# Design review: a minibinder for a Lactobacillaceae glyoxalase family protein

The target is a glyoxalase family protein from Lactobacillaceae, and the sequence shown may be one domain of it.

Target sequence: MLIIDCVVKDAIKVYQTYATVFETRLIESSKNLPNLSFNEVIFEIEDMQFHLFDANPQMGWQVPDPNAVQSMWFNIVVNDAHALFERAISAGFEVVVPLMKDEELGIWNSVVKDPFNYSWVIEQNIHEVDFSTRRQILNKRIQKLK

Starting minibinder, 73 residues: GRYPNLKDVKKLYEFAKNATADDFEELIDEIRKYGGAFFFGMLNLVPEEDTKEEIIKKFADALEEIIKYRKKR

A model of the two together, with the target as the first chain:
């Protein structure tokens, strides 16, 4: 099992926001436990487990730098990308790349940044394109951009 | 690179809106400064059959759409 750990400012509030956007399954929450030095929430989106925990200087846990280089993002593939994208925007996610159809790759694709500075690619499959064909398409596009 | 903020997006939009085919490489270089999923996501706008002018228009339209979503906030 792979679990993704995310440092956030307020794990309880972040989970509440994610629950309005994504179909989540709550596993554990520290919300009702007394006298804690930090909060944490464990939940699932699709088949992926997330562990949110509060930033804590004593532990060296820091939230993402909003101005840092983007080297990692979540890629979520859903049956209705339009519905998910609109819920994300309504919940305060920022549009980085608008939801657009890519006919050649057979997908809907978008990039959003949540209010907690984690990035999400929202994607929907329309039809299958094998890996070799996808790579040829992308290579031609890259060559055209020089 | 970082994602573009609203000021960056508006600047890119004004450049793309006024660009011609002669400006294509400069526009791509400006967009390329913003790495990560932004540049790759914008690559969706580059079908093999499109001319440079068609691609510039698609970039401008996408940038304008980003601005519209940011104004709704």
């Amino acid at each position: 099992m792979l679990i993704i750990d995310c440092v956030v400012k307020d794990a309880i509030k972040v989970y509440q926001t994610y629950a309005t956007v994504f179909e989540t399954r709550l596993i554990e929450s520290s919300k009702n436990l007394p006298n804690l030095s930090f909060n944490e929430v464990i939940f699932e989106i699709e088949d992926m487990q997330f562990h949110l925990f509060d930033a804590n200087p004593q532990m060296g846990w820091q939230v993402p730098d909003p101005n840092a280089v983007q080297s990692m993002w979540f890629n979520i593939v859903v049956n209705d990308a339009h519905a998910l994208f609109e819920r994300a925007i309504s919940a305060g996610f920022e549009v980085v790349v608008p939801l657009m159809k890519d006919e050649e790759l057979g997908i809907w694709n978008s990039v959003v940044k949540d209010p907690f500075n984690y990035s999400w690619v929202i994607e929907q499959n329309i039809h299958e394109v094998d890996f070799s064909t996808r790579r040829q398409i992308l290579n031609k596009r890259i060559q055209k951009l020089k | 690179g970082r994602y573009p903020n609203l000021k960056d997006v508006k600047k890119l939009y004004e450049f793309a809106k006024n660009a011609t085919a002669d400006d294509f490489e400069e526009l791509i270089d400006e967009i390329r400064k913003y790495g990560g999923a932004f540049f790759f996501g914008m690559l969706n706008l580059v079908p093999e059959e499109d001319t440079k002018e068609e691609i510039i228009k698609k970039f401008a339209d996408a940038l304008e759409e980003i601005i519209k979503y940011r104004k709704k906030r």

The site on the target includes a hydrophobic stretch from V95 to M100, a patch around W73 and V111, and a C-terminal helix bearing R141, K144 and L145. The target's E94, D102 and E104 add negative charge.

All structures and binding effects here are computed, not measured. Each design is made from, and compared with, the best one so far, called the reference.

## The hydrophobic surfaces and target D102

R2V, Y3F and Y69D, compared with the starting design, are predicted to reduce affinity sharply. In the reference, R2 lies against target N67, Y3 against target Q70, V96, K113 and S119, and Y69 against target F85, I89 and V95. The variant cannot be placed reliably. Aspartate on a hydrophobic patch is a plausible cause, though no mutation is isolated.

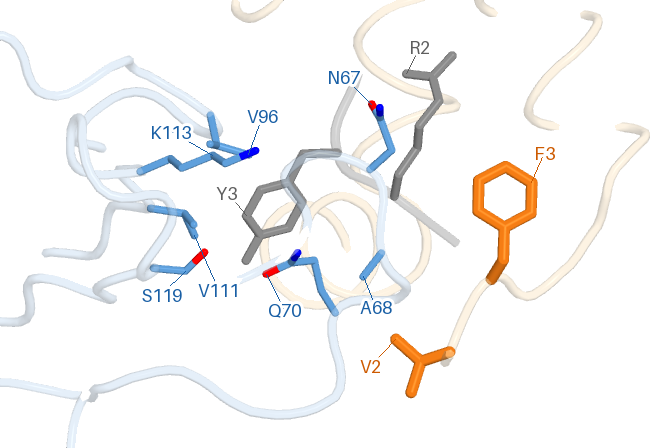
Y3F and R2V overlaid on the reference pose near target N67, Q70 and V96, with old side chains gray, new ones orange and target residues blue. Throughout, dashed lines are the polar contacts of just the one model drawn; the text counts only contacts that most of the models share.

The N44S variant is predicted to bind more strongly than the reference. Asparagine in binder helix 3 only rests against target D102, whereas serine also donates a hydrogen bond to it. The short hydroxyl side chain probably fits that carboxylate better. Binder A62 loses its packing with target P98, but N44S is carried forward.

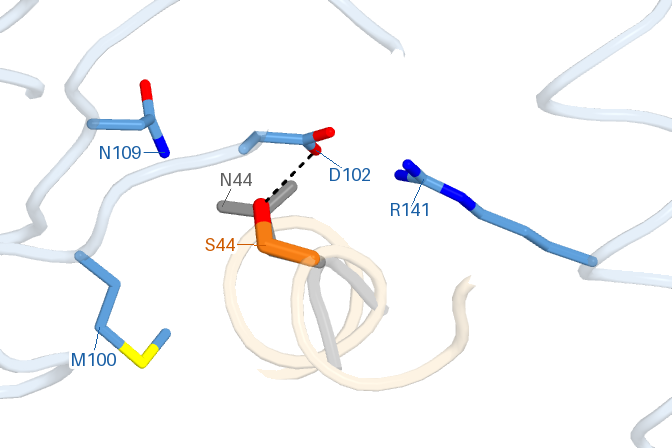
N44S beside target M100, D102, N109 and R141.

The F24L, G36A and L43E variant shows greatly reduced binding in the prediction. Beforehand, F24 covers target L145, G36 grazes target Q70 and W73, and L43 has a backbone hydrogen bond with target R141. No dependable pose emerges afterwards. Shrinking one hydrophobic side chain and charging another may spoil the seat for the target's helix.

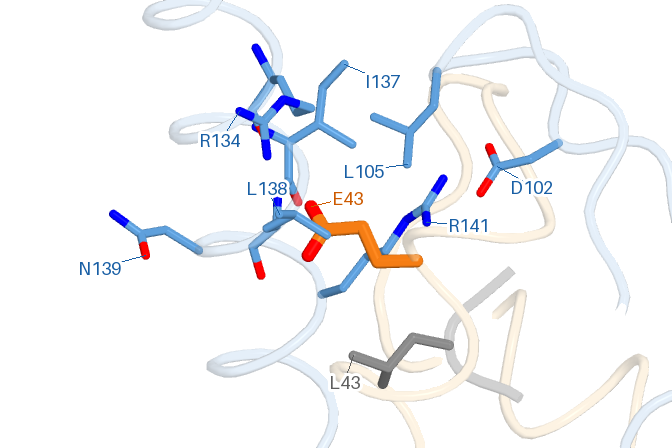
L43E overlaid on the reference pose near target L105, L138 and R141.

A37P with M42L: predicted binding holds steady, and the reference stays. Proline keeps alanine's contacts with target W73 and V111, while leucine only brushes target V97, where methionine packs. Binder F38 also leaves V97, and binder V46 and E48 lose backbone hydrogen bonds, at no evident net cost.

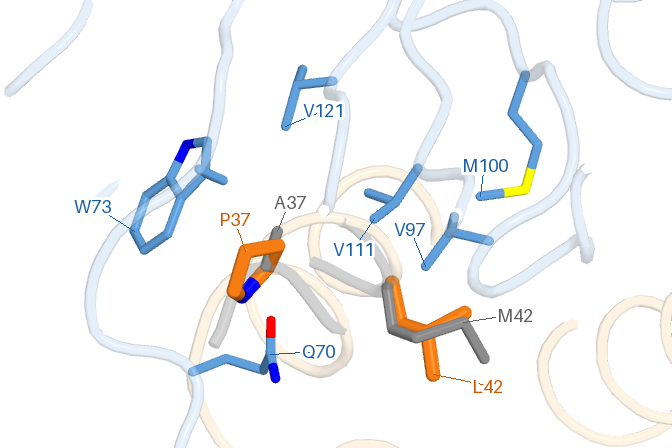
A37P and M42L with target W73, V97, M100 and V111.

Grafting F24N, V46E and R73P onto the reference is expected to loosen its grip severely. F24 and V46 both shelter target L145, V46 also engages target R141, and R73 touches target G92. The variant has no trustworthy pose. Polar replacements around L145 would plausibly be costly, but the proline's effect cannot be separated.

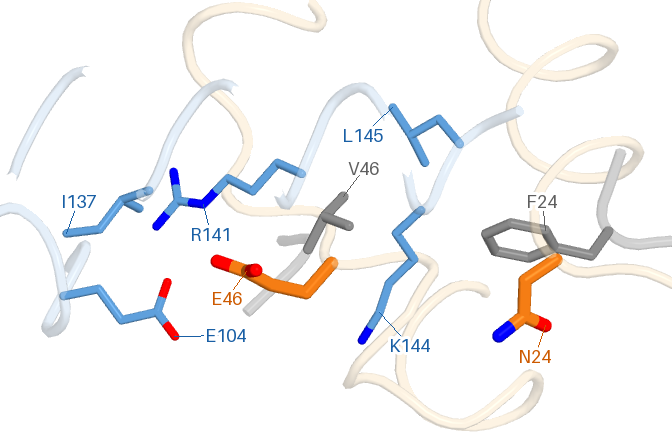
V46E and F24N overlaid on the reference pose near target R141, K144 and L145.

After M42L alone, the binder is predicted to match the reference in affinity. Leucine takes over methionine's contact with target V97, suggesting that either hydrophobic side chain serves. Binder F38 again leaves V97, and hydrogen bonds from V46 to target R141 and from Y69 to target E86 lapse. The mutation is not kept.

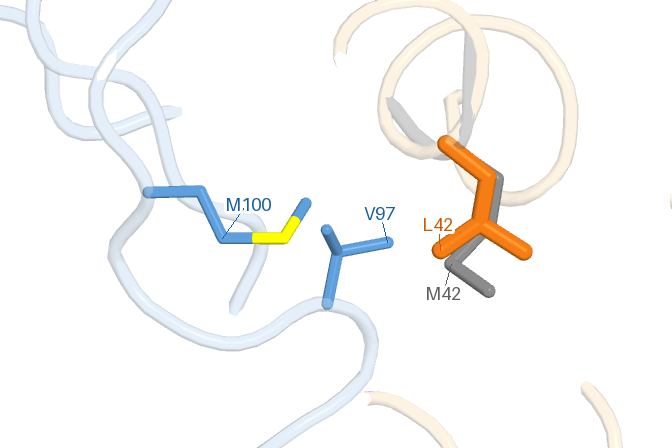
M42L beside target V97 and M100.

## The binder's loops and chain ends

D50Y, compared with the reference, is predicted to reduce affinity. Both residues make a backbone hydrogen bond with target K144, so the ring adds no packing. Elsewhere, binder E49 approaches the like-charged target E104, V46 loses its bond to target R141, and R73 gains a salt bridge with target E94. These mixed shifts leave the cause unclear.

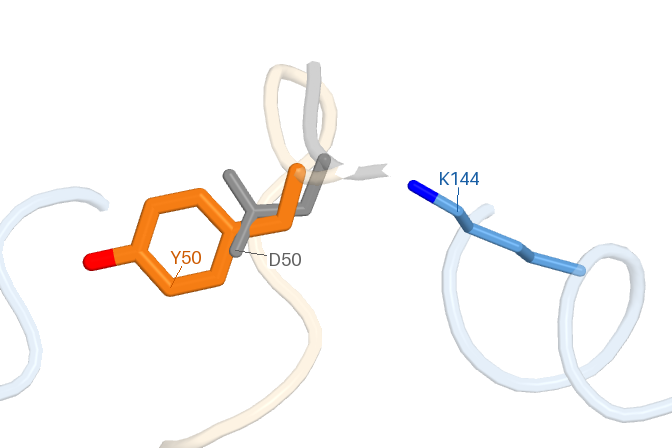
D50Y beside target K144.

The G36F and R70K variant is modelled as binding far less strongly. Phenylalanine reaches target W73, while binder A37 loses that contact and M42 leaves target V97. Lysine retains the salt bridge with target E94 but lacks arginine's hydrogen bond to the backbone of target V95. Crowding in the loop, the missing bond or both could be responsible.

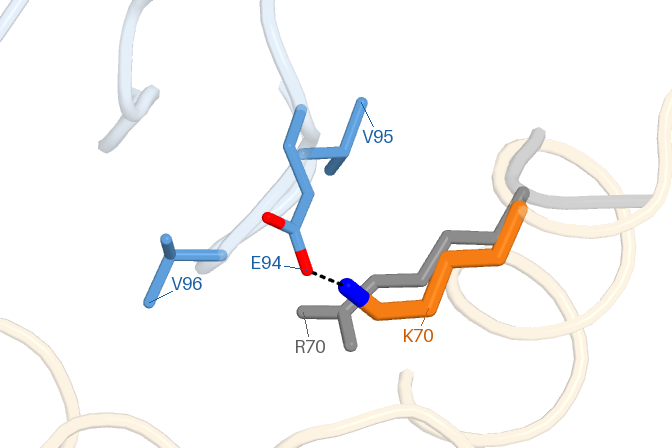
R70K beside target E94, V95 and V96.

The P47L variant shows much weaker predicted binding. Proline's backbone hydrogen bond with target K144 gives way to leucine packing against target E104. Binder E48 loses its backbone bond to E104, and M42 and Y69 lose contacts too. A greasy side chain beside a carboxylate may be a poor match that unsettles this loop.

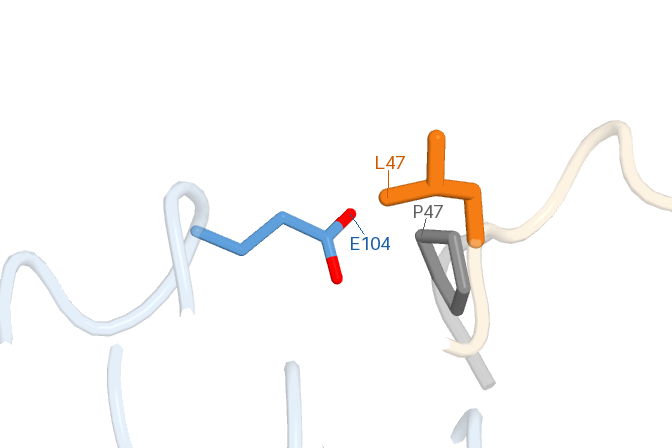
P47L beside target E104.

A37P alone: computed binding stays level, so the reference is unchanged. Proline keeps target W73 and V111 and adds V121, as suits a compact nonpolar ring. Binder Y3 gains contact with target K113, while Y69 loses its hydrogen bond to target E86.

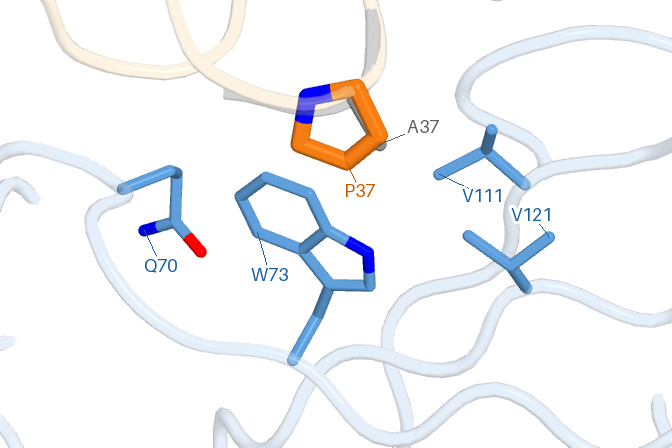
A37P among target Q70, W73, V111 and V121.

Adding A37L and S44N is predicted to loosen the binder's grip. Leucine, like proline, extends the contacts at position 37 to target V121, while asparagine gives up the hydrogen bond to target D102. Binder G1 also loses its bond to target Q70, and F38 leaves target V97. Undoing the favorable serine could explain the decline, so leucine's own effect is unknown.

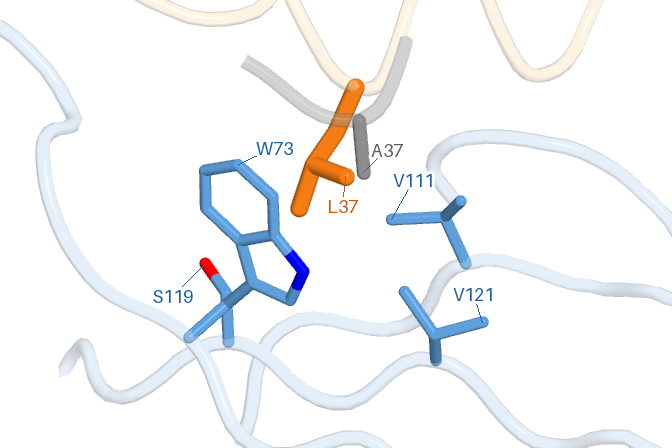
A37L among target W73, V111, S119 and V121.

After V46E, Y69W and R73L, a large loss in affinity is expected. In the reference, V46 meets target R141 and L145, Y69 lies on target F85, I89 and V95 while bonding to E86, and R73 touches target G92. The variant's placement is uncertain. V46E recurs in a severe loss, which casts suspicion on it, although tryptophan may also be too bulky.

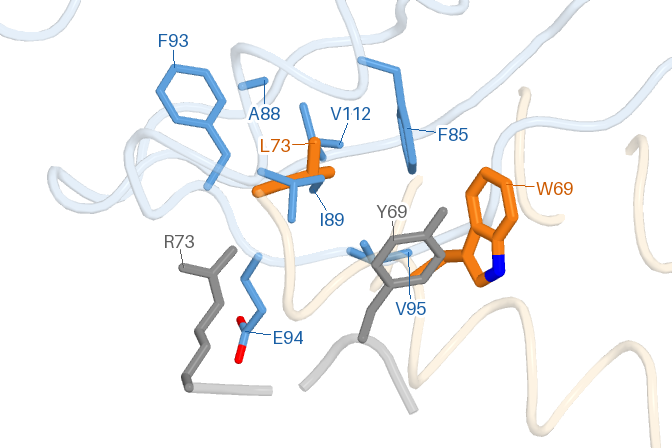
Y69W and R73L overlaid on the reference pose near target F85, I89, E94 and V95.

R2K, V46P and E49I together are predicted to cut affinity steeply. R2 only skims target N67 and A68, and E49 only skims target K144, so V46 is the most engaged of the three. Proline there would remove an amide hydrogen and constrain the loop beside target R141. Without a credible pose or a single mutant, this remains an inference.

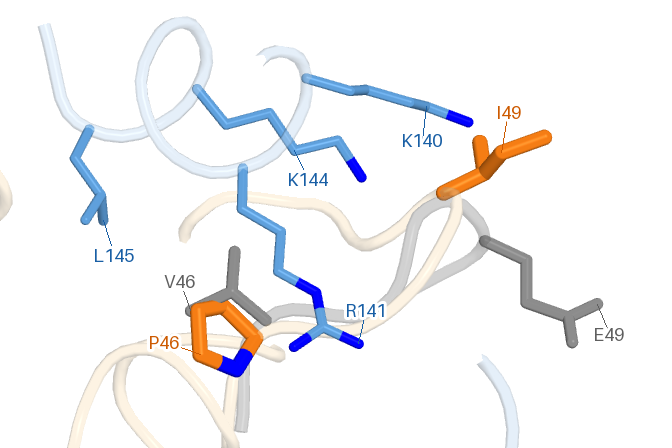
V46P and E49I with target K140, R141, K144 and L145.

## The acidic edges and neighboring nonpolar patches

The L6D and I67V variant is computed to bind more strongly and becomes the reference. Neither original residue contacts the target consistently, nor does the new valine. The aspartate sits near target E94, a normally unfavorable pairing, and binder Y69 loses its bond to target E86. The contacts do not explain this gain.

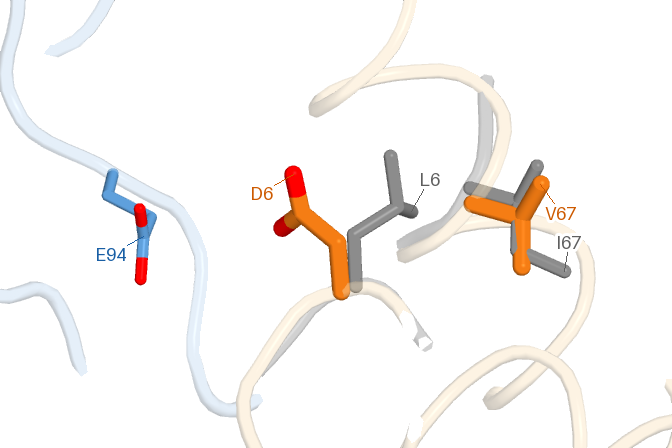
L6D and I67V with target E94.

The P47E variant shows essentially unchanged predicted binding and is not adopted. Glutamate loses proline's backbone bond with target K144 and makes only glancing contact with K144 and E104. Binder L43 and I55 settle onto target L145, while M42 and E48 lose packing. The lost K144 bond is therefore unlikely to explain P47L by itself, and a polar side chain may simply suit this spot better than leucine.

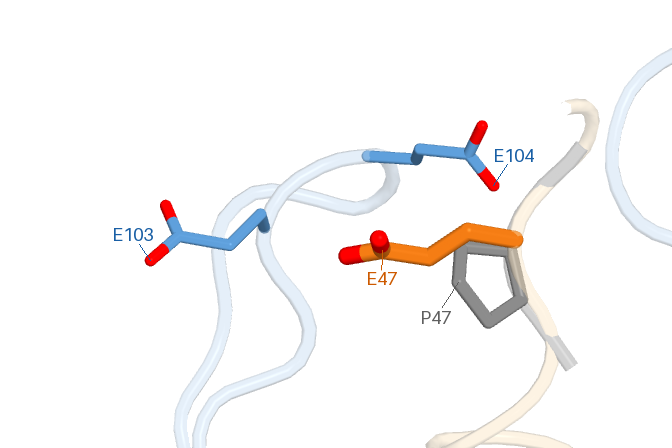
P47E beside target E103 and E104.

A37P, P47E and A62V: predicted binding improves, and all three are carried forward. Valine in binder helix 4 packs against target P98 and M100, which alanine hardly reaches. P37 adds target V121, and E47 again gives up the bond to target K144. Binder Y3 and L43 gain packing, while M42 leaves target V97 and L43 and S44 lose hydrogen bonds. Since A37P and P47E are each neutral alone, better filling by valine is a reasonable explanation, but a joint effect remains possible.

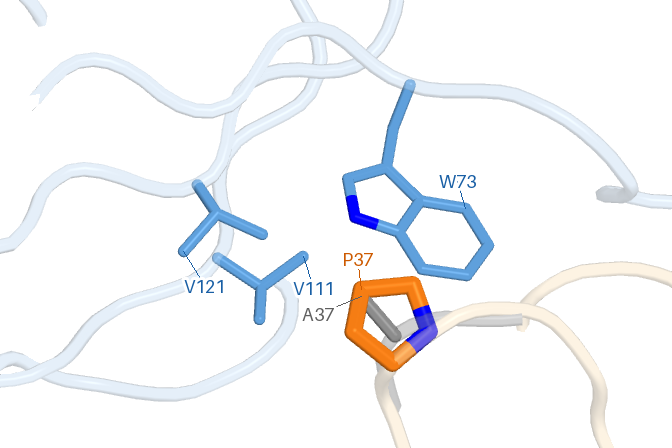
A37P against target W73, V111 and V121.

Grafting G1F and L43R onto this reference greatly weakens its modelled grip. F1 keeps the backbone bond with target Q70, and R43 still contacts target L145. Binder G36 loses its backbone bond with Q70 and P37 leaves target V121, although R32 and I55 gain contacts on the target's helix. Terminal bulk may disturb the loop, or arginine may sit poorly beside that basic helix.

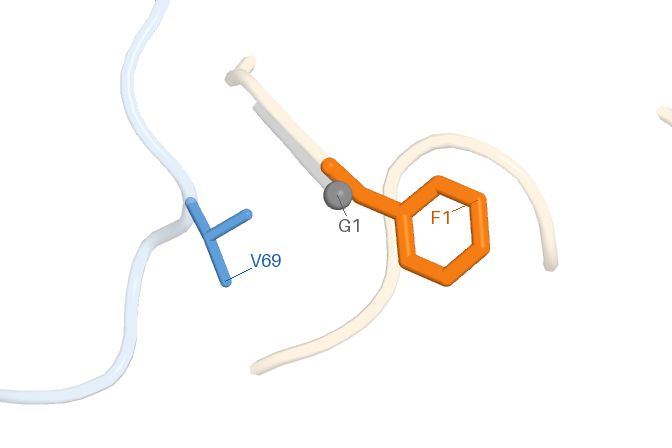
G1F beside target V69.

## The whole interface

The best design carries L6D, A37P, N44S, P47E, A62V and I67V. It is predicted to bind far better than the start, and its interface is modelled with confidence.

Final sequence: GRYPNDKDVKKLYEFAKNATADDFEELIDEIRKYGGPFFFGMLSLVEEEDTKEEIIKKFADVLEEIVKYRKKR

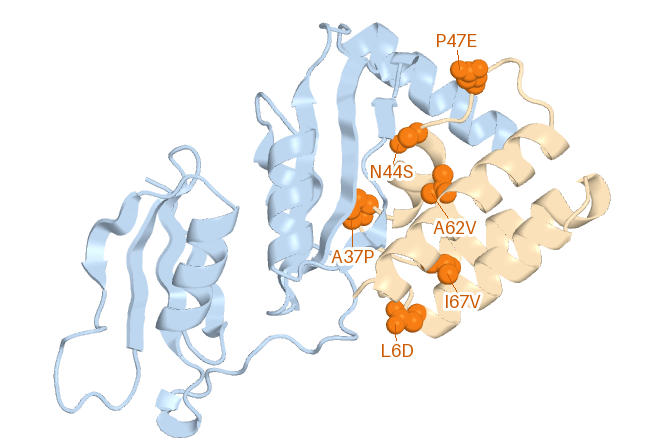
The final complex, with the target pale blue, the binder pale orange and side chains that differ from the start as orange spheres.

The predictions favor broad hydrophobic coverage. Binder F24, I28, F39 and L43 surround target L145, and F40 meets target L138. Aromatic Y3 and F38 cover the area around target V96, and Y69 covers target F85 and V95. Compact nonpolar residues suit binder position 37, against target W73 and V111, and position 62, against target P98 and M100. Methionine and leucine both serve at binder position 42.

Among polar residues, the predictions favor serine over asparagine at binder position 44, although its hydrogen bond to target D102 does not persist. The best design also keeps R70 paired with target E94, and backbone bonds from G1 and G36 to target Q70 and from V46, E48 and D50 to the target's helix.

The clearest changes to avoid in the binder are leucine at 47 and tyrosine at 50, each unfavorable alone. Charge at 43 or 46, proline at 46, bulk at 1 or 36, and replacement of F24 or Y69 all accompany large predicted losses, but that evidence comes only from combined mutations.